Target: Rieske domain-containing protein from unclassified Euryarchaeota

Target sequence: MTSTTEVGLGGVDEFPEGEMRHVEHMGYDLLLVKLGGRFYALDDACTVSWAMLSEGALDPEGRAVVCTQCKSAFDLETGKPKSGPAKFPLTVYETHVVGGEVIVNFVY

Starting minibinder sequence: SEEEERRRELERIVEMFRKMVEYFRRRLERIREYARREGEEEAEQAFRMLLNKLEEAMNFVYYIERNGFRSREIEEIKRSLDELIEEVKRSLQ

This is the structural model for those sequences.
Amino acid sequence: MTSTTEVGLGGVDEFPEGEMRHVEHMGYDLLLVKLGGRFYALDDACTVSWAMLSEGALDPEGRAVVCTQCKSAFDLETGKPKSGPAKFPLTVYETHVVGGEVIVNFVY
Amino acid sequence: SEEEERRRELERIVEMFRKMVEYFRRRLERIREYARREGEEEAEQAFRMLLNKLEEAMNFVYYIERNGFRSREIEEIKRSLDELIEEVKRSLQ
């Protein structure tokens, strides 16, 4: 059985479309993205450069985040590298909306 | 030459792993700060997550070695990951 911790990040209306946000919880760096009305939560650290992806670029058409340091692109839905030098995926965390609040499921 | 290309690739891999170890070391410190603020019981989940990520990282290092990338630097990386794993395990006692 996998243990989880749910983190409330605020009301859905507090997040602009296309925003990438760094979130820190329990000492972890998370990337939160609002795109197409959906929320995506991933590890914020690139698996090559270990730099924060929230400081990178969003590719909305490709549904990907792009690292500024190494230019690896990671799919927002799966965390898998789409291009560039990265070979290892980001951990992807489940998100859902409860009562208008954005919830991230921090799995351990 | 193929040998030179492989040597340069090893150098890039070592640099990637050094950044990885540095990132995980900083992560451990931040979880320790969280534990001091919120209590050791509250931080247990965070330590367990770090342990899982460190074990995955070690598996990745072993995978790279099995694909022919061996060096003293890679051995040093494995030792650093082992030390971090031991530190996290002590935090869970």

All structures here were computed, and each verdict reflects a predicted interface score rather than a measured affinity.

## Design 1: A46K/M49I

A46K/M49I, in the binder's second helix, was far inferior to the start by the score. A46 had rested against target M26 and hydrogen-bonded through its backbone to target Y28, while M49 lay against target Y28, F106 and Y108. The variant could not be placed reliably, and neither edit could be singled out.

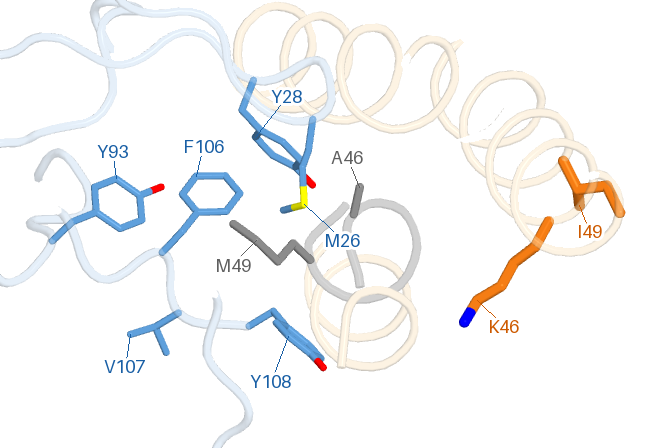
A46K/M49I overlaid on the earlier pose near target M26, Y28, F106 and Y108, with old side chains gray, new ones orange and target residues blue. Each close-up shows one of several predicted models, with close polar atoms joined by dashes; the description keeps to bonds found in a majority of the models.

## Design 2: R30V

R30V, in the first helix, also scored as far inferior to the start. Arginine had formed salt bridges with target E24 and D29, whereas valine only touched target G27. Removing the positive charge beside this acidic pair was the likely cost.

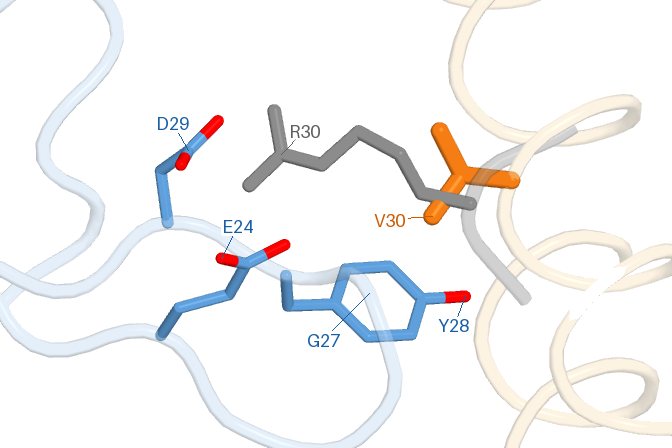
R30V beside target E24, G27 and D29.

## Design 3: Y23F/R27K

By the score, the first-helix pair Y23F/R27K was inferior to the start. F23 still met target A45 and W50, and K27 kept arginine's contacts with target G27, Y28 and D29. Elsewhere, binder K19 left target S49 and binder K53 gained a hydrogen bond to target Y93. These small shifts did not clearly explain the decline.

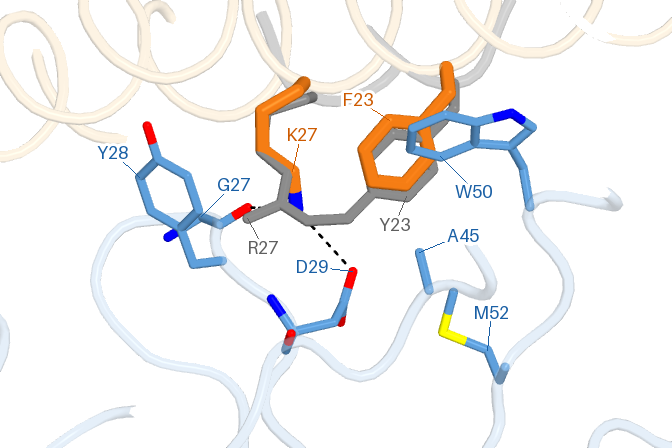
Y23F/R27K with target G27, Y28, D29, A45 and W50.

## Design 4: F60R

F60R, in the second helix, was far superior by the score and became the running best. Arginine preserved phenylalanine's contact with target loop residue F88 and added a hydrogen bond to the backbone of target P89, which a phenyl ring cannot supply. That bond probably helped, along with three other gains: a salt bridge from binder E9 to target K87, a hydrogen bond from binder Y23 to target D29, and contact between binder Y63 and target F88.

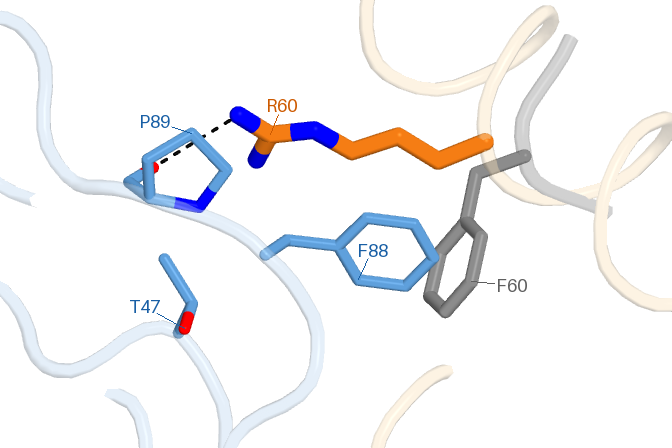
F60R beside target T47, F88 and P89.

## Design 5: A46L

Adding A46L gave a design far inferior to the running best by the score. Leucine retained alanine's contacts and also pressed against target Y28, so no lost interaction accounted for the result. The space beside target M26 and Y28 may simply suit a small side chain.

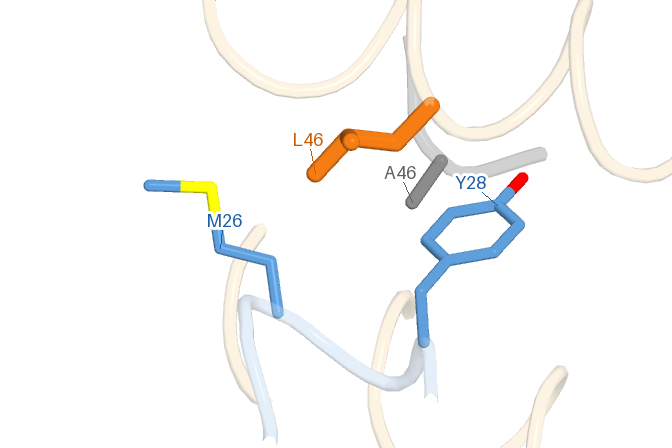
A46L next to target M26 and Y28.

## Design 6: M20Q

The score rated M20Q, in the first helix, far inferior to the running best. Methionine had lain against target W50, but glutamine found no lasting partner, and the binder adopted a different pose. A polar amide was presumably a poor substitute against the broad indole ring.

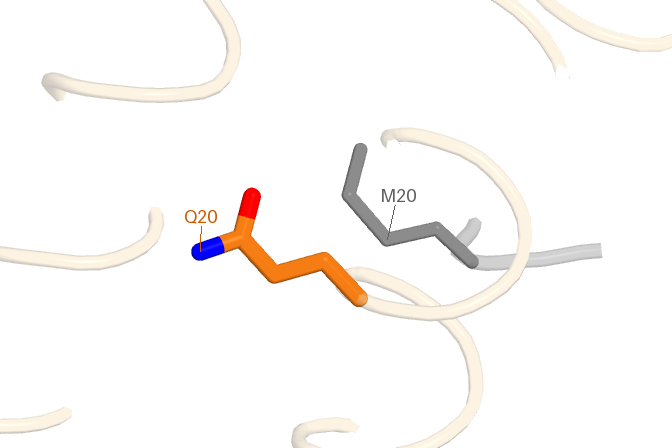
M20Q, with the old binder superimposed on the new pose.

## Design 7: Y23M/K53Q

Y23M/K53Q, one edit in each of the first two helices, was far inferior by the score. M23 kept contact with target W50 but lost target A45 and the hydrogen bond to target D29. K53 had made a salt bridge with target D43 and hydrogen bonds to target T91 and Y93, whereas Q53 merely grazed target Y28. Either set of losses could have mattered.

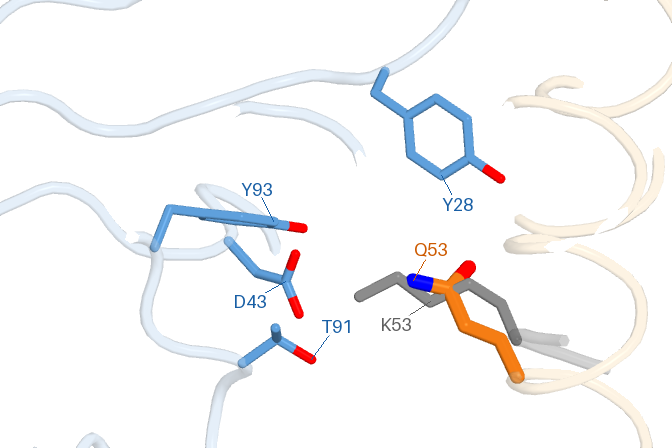
K53Q among target Y28, D43, T91 and Y93.

## Design 8: M49V

With M49V, the design scored as far inferior to the running best. Methionine had reached into an aromatic cluster of target Y28, Y93, F106 and Y108. Valine may be too short to fill that space, although the variant gave no dependable pose in which to check this.

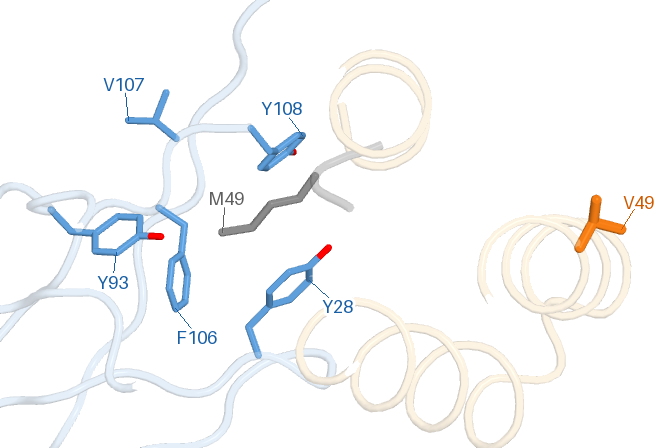
M49V overlaid on the earlier pose near target Y28, Y93, F106 and Y108.

## Design 9: L50E

L50E, in the second helix, proved superior by the score and joined F60R in the running best. The backbone at this position already hydrogen-bonded to target Y28, and glutamate added a side-chain bond to the same residue. A carboxylate is a good acceptor for a tyrosine hydroxyl, which plausibly explained the gain. Meanwhile, binder R30 took over the bond to the target G27 backbone from binder R27, which also lost its salt bridge to target D29.

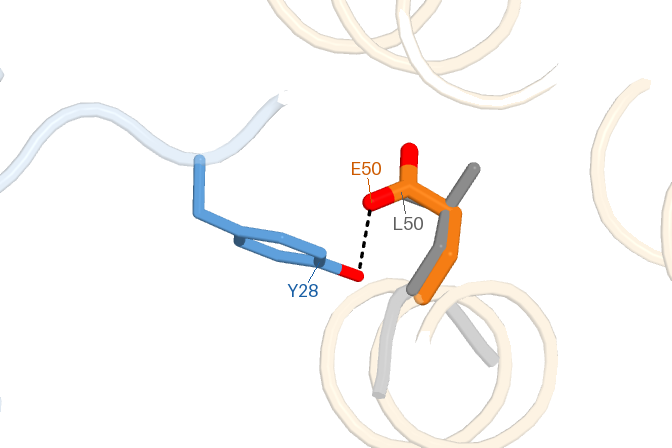
L50E beside target Y28.

## Design 10: R27W

R27W scored about level with the running best and was not kept. Tryptophan lay against target G27 and Y28 as arginine had, and added a hydrogen bond to the target M26 backbone. Binder Y23 gained contacts too, but target Y28 lost its packing with binder I31 and its bonds to the backbones of binder A46 and E50. The gains and losses may have cancelled.

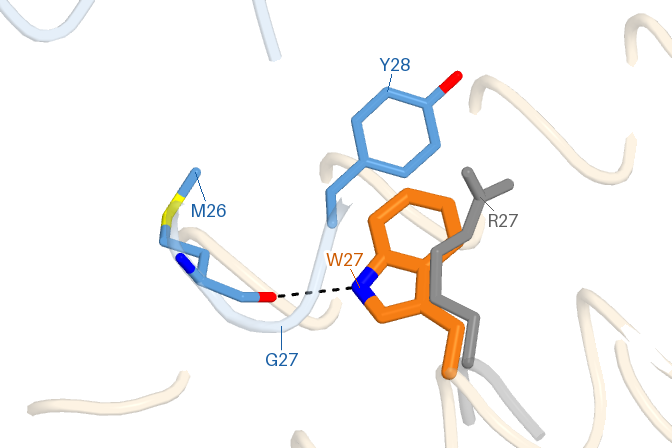
R27W near target M26, G27 and Y28.

## Design 11: M16A

M16A, in the first helix, left the score essentially unchanged, and the running best stood. Alanine still touched target V48, and its backbone gained a hydrogen bond to target W50. The long methionine side chain therefore seemed dispensable beside this loop.

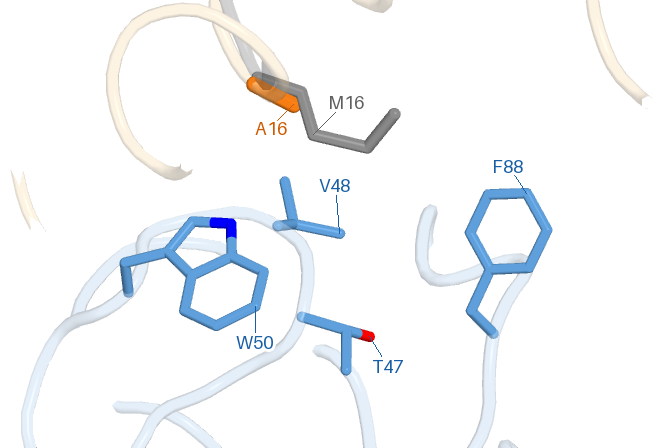
M16A with target T47, V48, W50 and F88.

## Design 12: M20V/I64M

The pair M20V/I64M was inferior to the running best by the score. V20 stayed on target W50, and M64, in the second helix, reached target K87 in addition to F88, so the contacts offered no clear cause. Valine might cover the tryptophan less fully than methionine, but neither edit was tested alone.

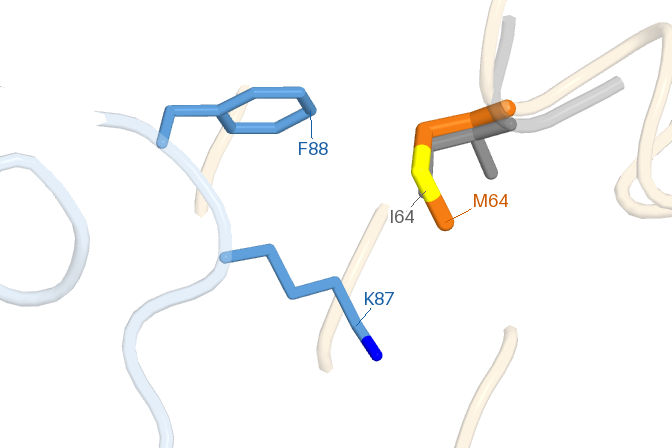
I64M beside target K87 and F88.

## Design 13: Y34F

Y34F, in the first helix, was comparable to the running best by the score and was not carried forward. Both rings rested on target M26, suggesting that the hydroxyl contributed little to this nonpolar contact.

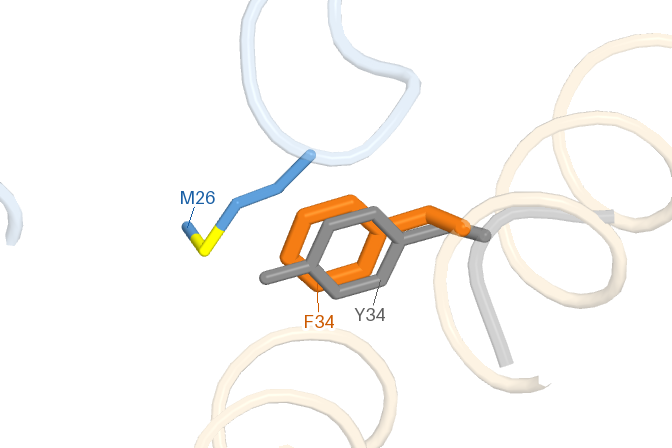
Y34F next to target M26.

## Design 14: I31D

The first-helix edit I31D came out far inferior by the score. Isoleucine had packed against target Y28, while aspartate only brushed target M26 and G27. Binder R30 also lost its hold on target G27, and binder K19 left target W50. A short, charged side chain, costly to strip of water, was probably ill suited to this spot beside an aromatic ring.

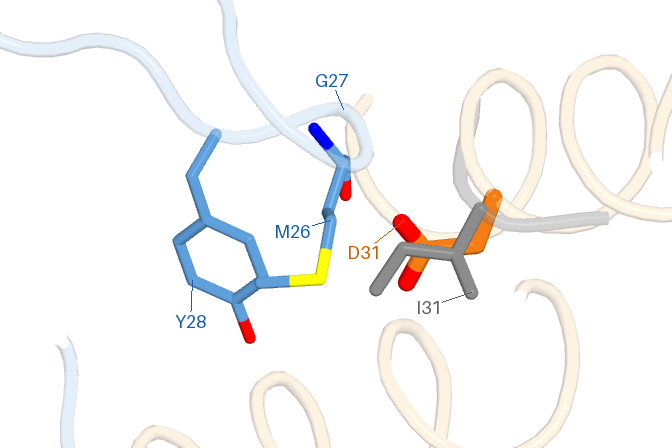
I31D near target M26, G27 and Y28.

## Design 15: M49I

On its own, M49I roughly matched the running best by the score and was not adopted. Isoleucine kept target Y28 and F106 and traded target Y108 for M26. One carbon larger than valine, it may have filled enough of the site. This pointed toward A46K as the problem in design 1, though both comparisons involve different parent sequences.

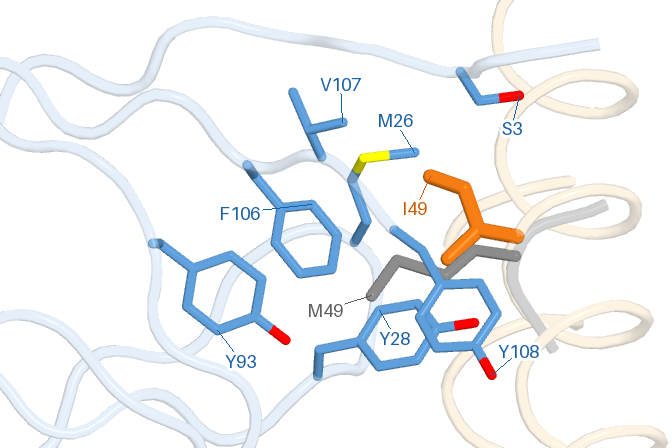
M49I among target M26, Y28, F106 and Y108.

## Design 16: R30V/E50R

R30V/E50R was far inferior to the running best by the score. R30 had bonded to the target G27 backbone and paired with target D29, and E50 had bonded to target Y28. No trustworthy pose emerged for the variant. R30V had already been damaging alone, so any added cost of E50R remained unknown.

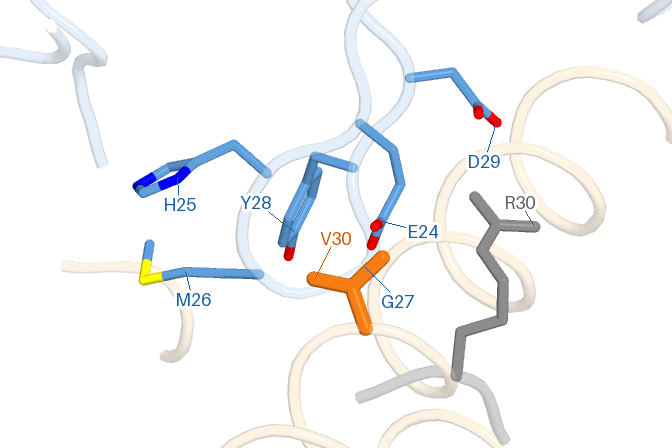
R30V overlaid on the earlier pose near target E24, G27 and D29.

## Design 17: M16S/Q45V

M16S/Q45V was superior by the score, and both edits entered the running best. Serine kept the contact with target V48, made the backbone bond to target W50 seen with alanine, and hydrogen-bonded through its hydroxyl to the V48 backbone. In the second helix, V45 retained glutamine's contact with target Y108 and added target M26, while binder R48 also met Y108. The extra hydrogen bonding, the nonpolar packing or both could have been responsible.

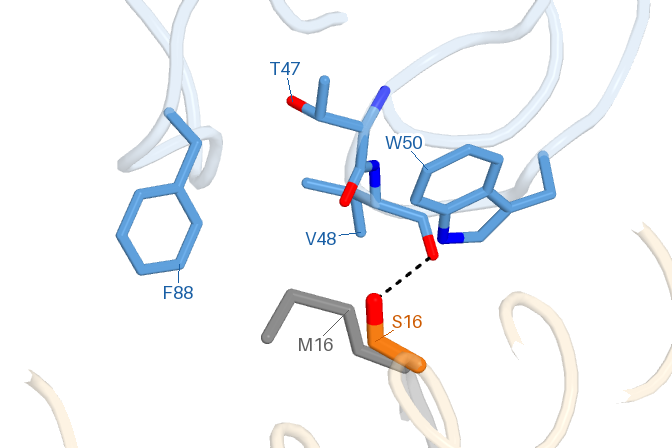
M16S with target T47, V48, W50 and F88.

## Design 18: Y23H/Y63F

Y23H/Y63F made little difference to the score, leaving the running best in place. H23 stayed against target W50 but lost target A45 and the hydrogen bond to target D29. F63, in the second helix, met target F88 as tyrosine had. Neither tyrosine hydroxyl appeared essential, which hinted that K53Q mattered in design 7, without proving it.

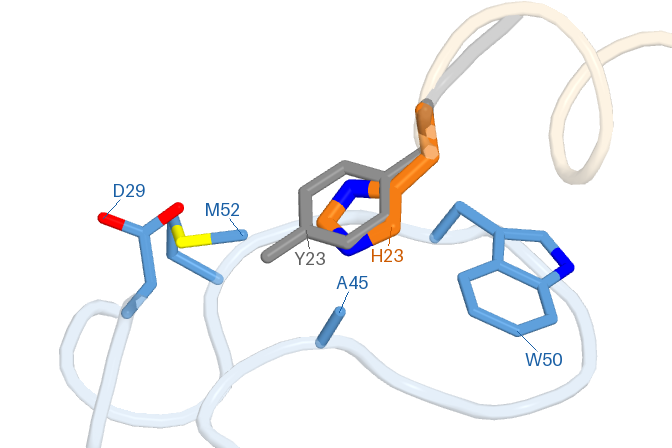
Y23H near target D29, A45, W50 and M52.

## The best design and what the target wants

The best design was design 17, which carried M16S/Q45V/L50E/F60R. It was far superior to the start by the score, and its interface was predicted with confidence.

Final sequence: SEEEERRRELERIVESFRKMVEYFRRRLERIREYARREGEEEAEVAFRMELNKLEEAMNRVYYIERNGFRSREIEEIKRSLDELIEEVKRSLQ

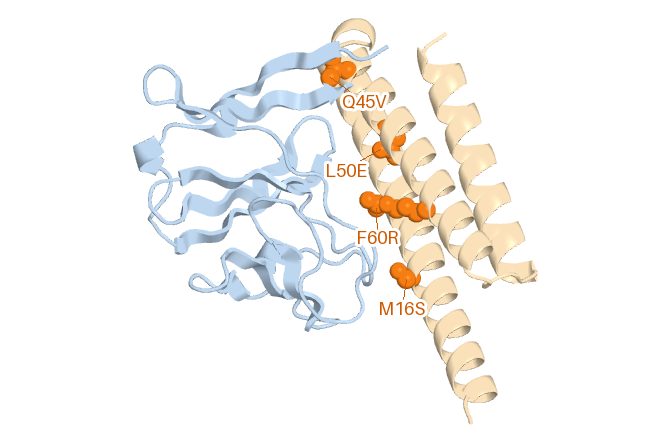
The final complex, with the target pale blue, the binder pale orange and side chains that differ from the start as orange spheres.

The predictions favored nonpolar packing around target M26, Y28, F106 and Y108: isoleucine at binder position 31, an aromatic ring at 34, alanine at 46, and methionine or isoleucine at 49. Along the target loop bearing V48 and W50, they favored methionine at binder position 20 and accepted tyrosine or histidine at 23. Serine at 16 and valine at 45 were favored as a pair.

Around this packing, the predictions preferred charged binder residues with specific partners: R30 for target G27 and D29, E50 for target Y28, and probably K53 for target D43, T91 and Y93. Binder R60, lying on target F88 and bonding to the P89 backbone, gave the largest gain.

The changes to avoid, by these predictions, were added bulk at binder position 46, glutamine at 20, aspartate at 31, and valine at 30 or 49.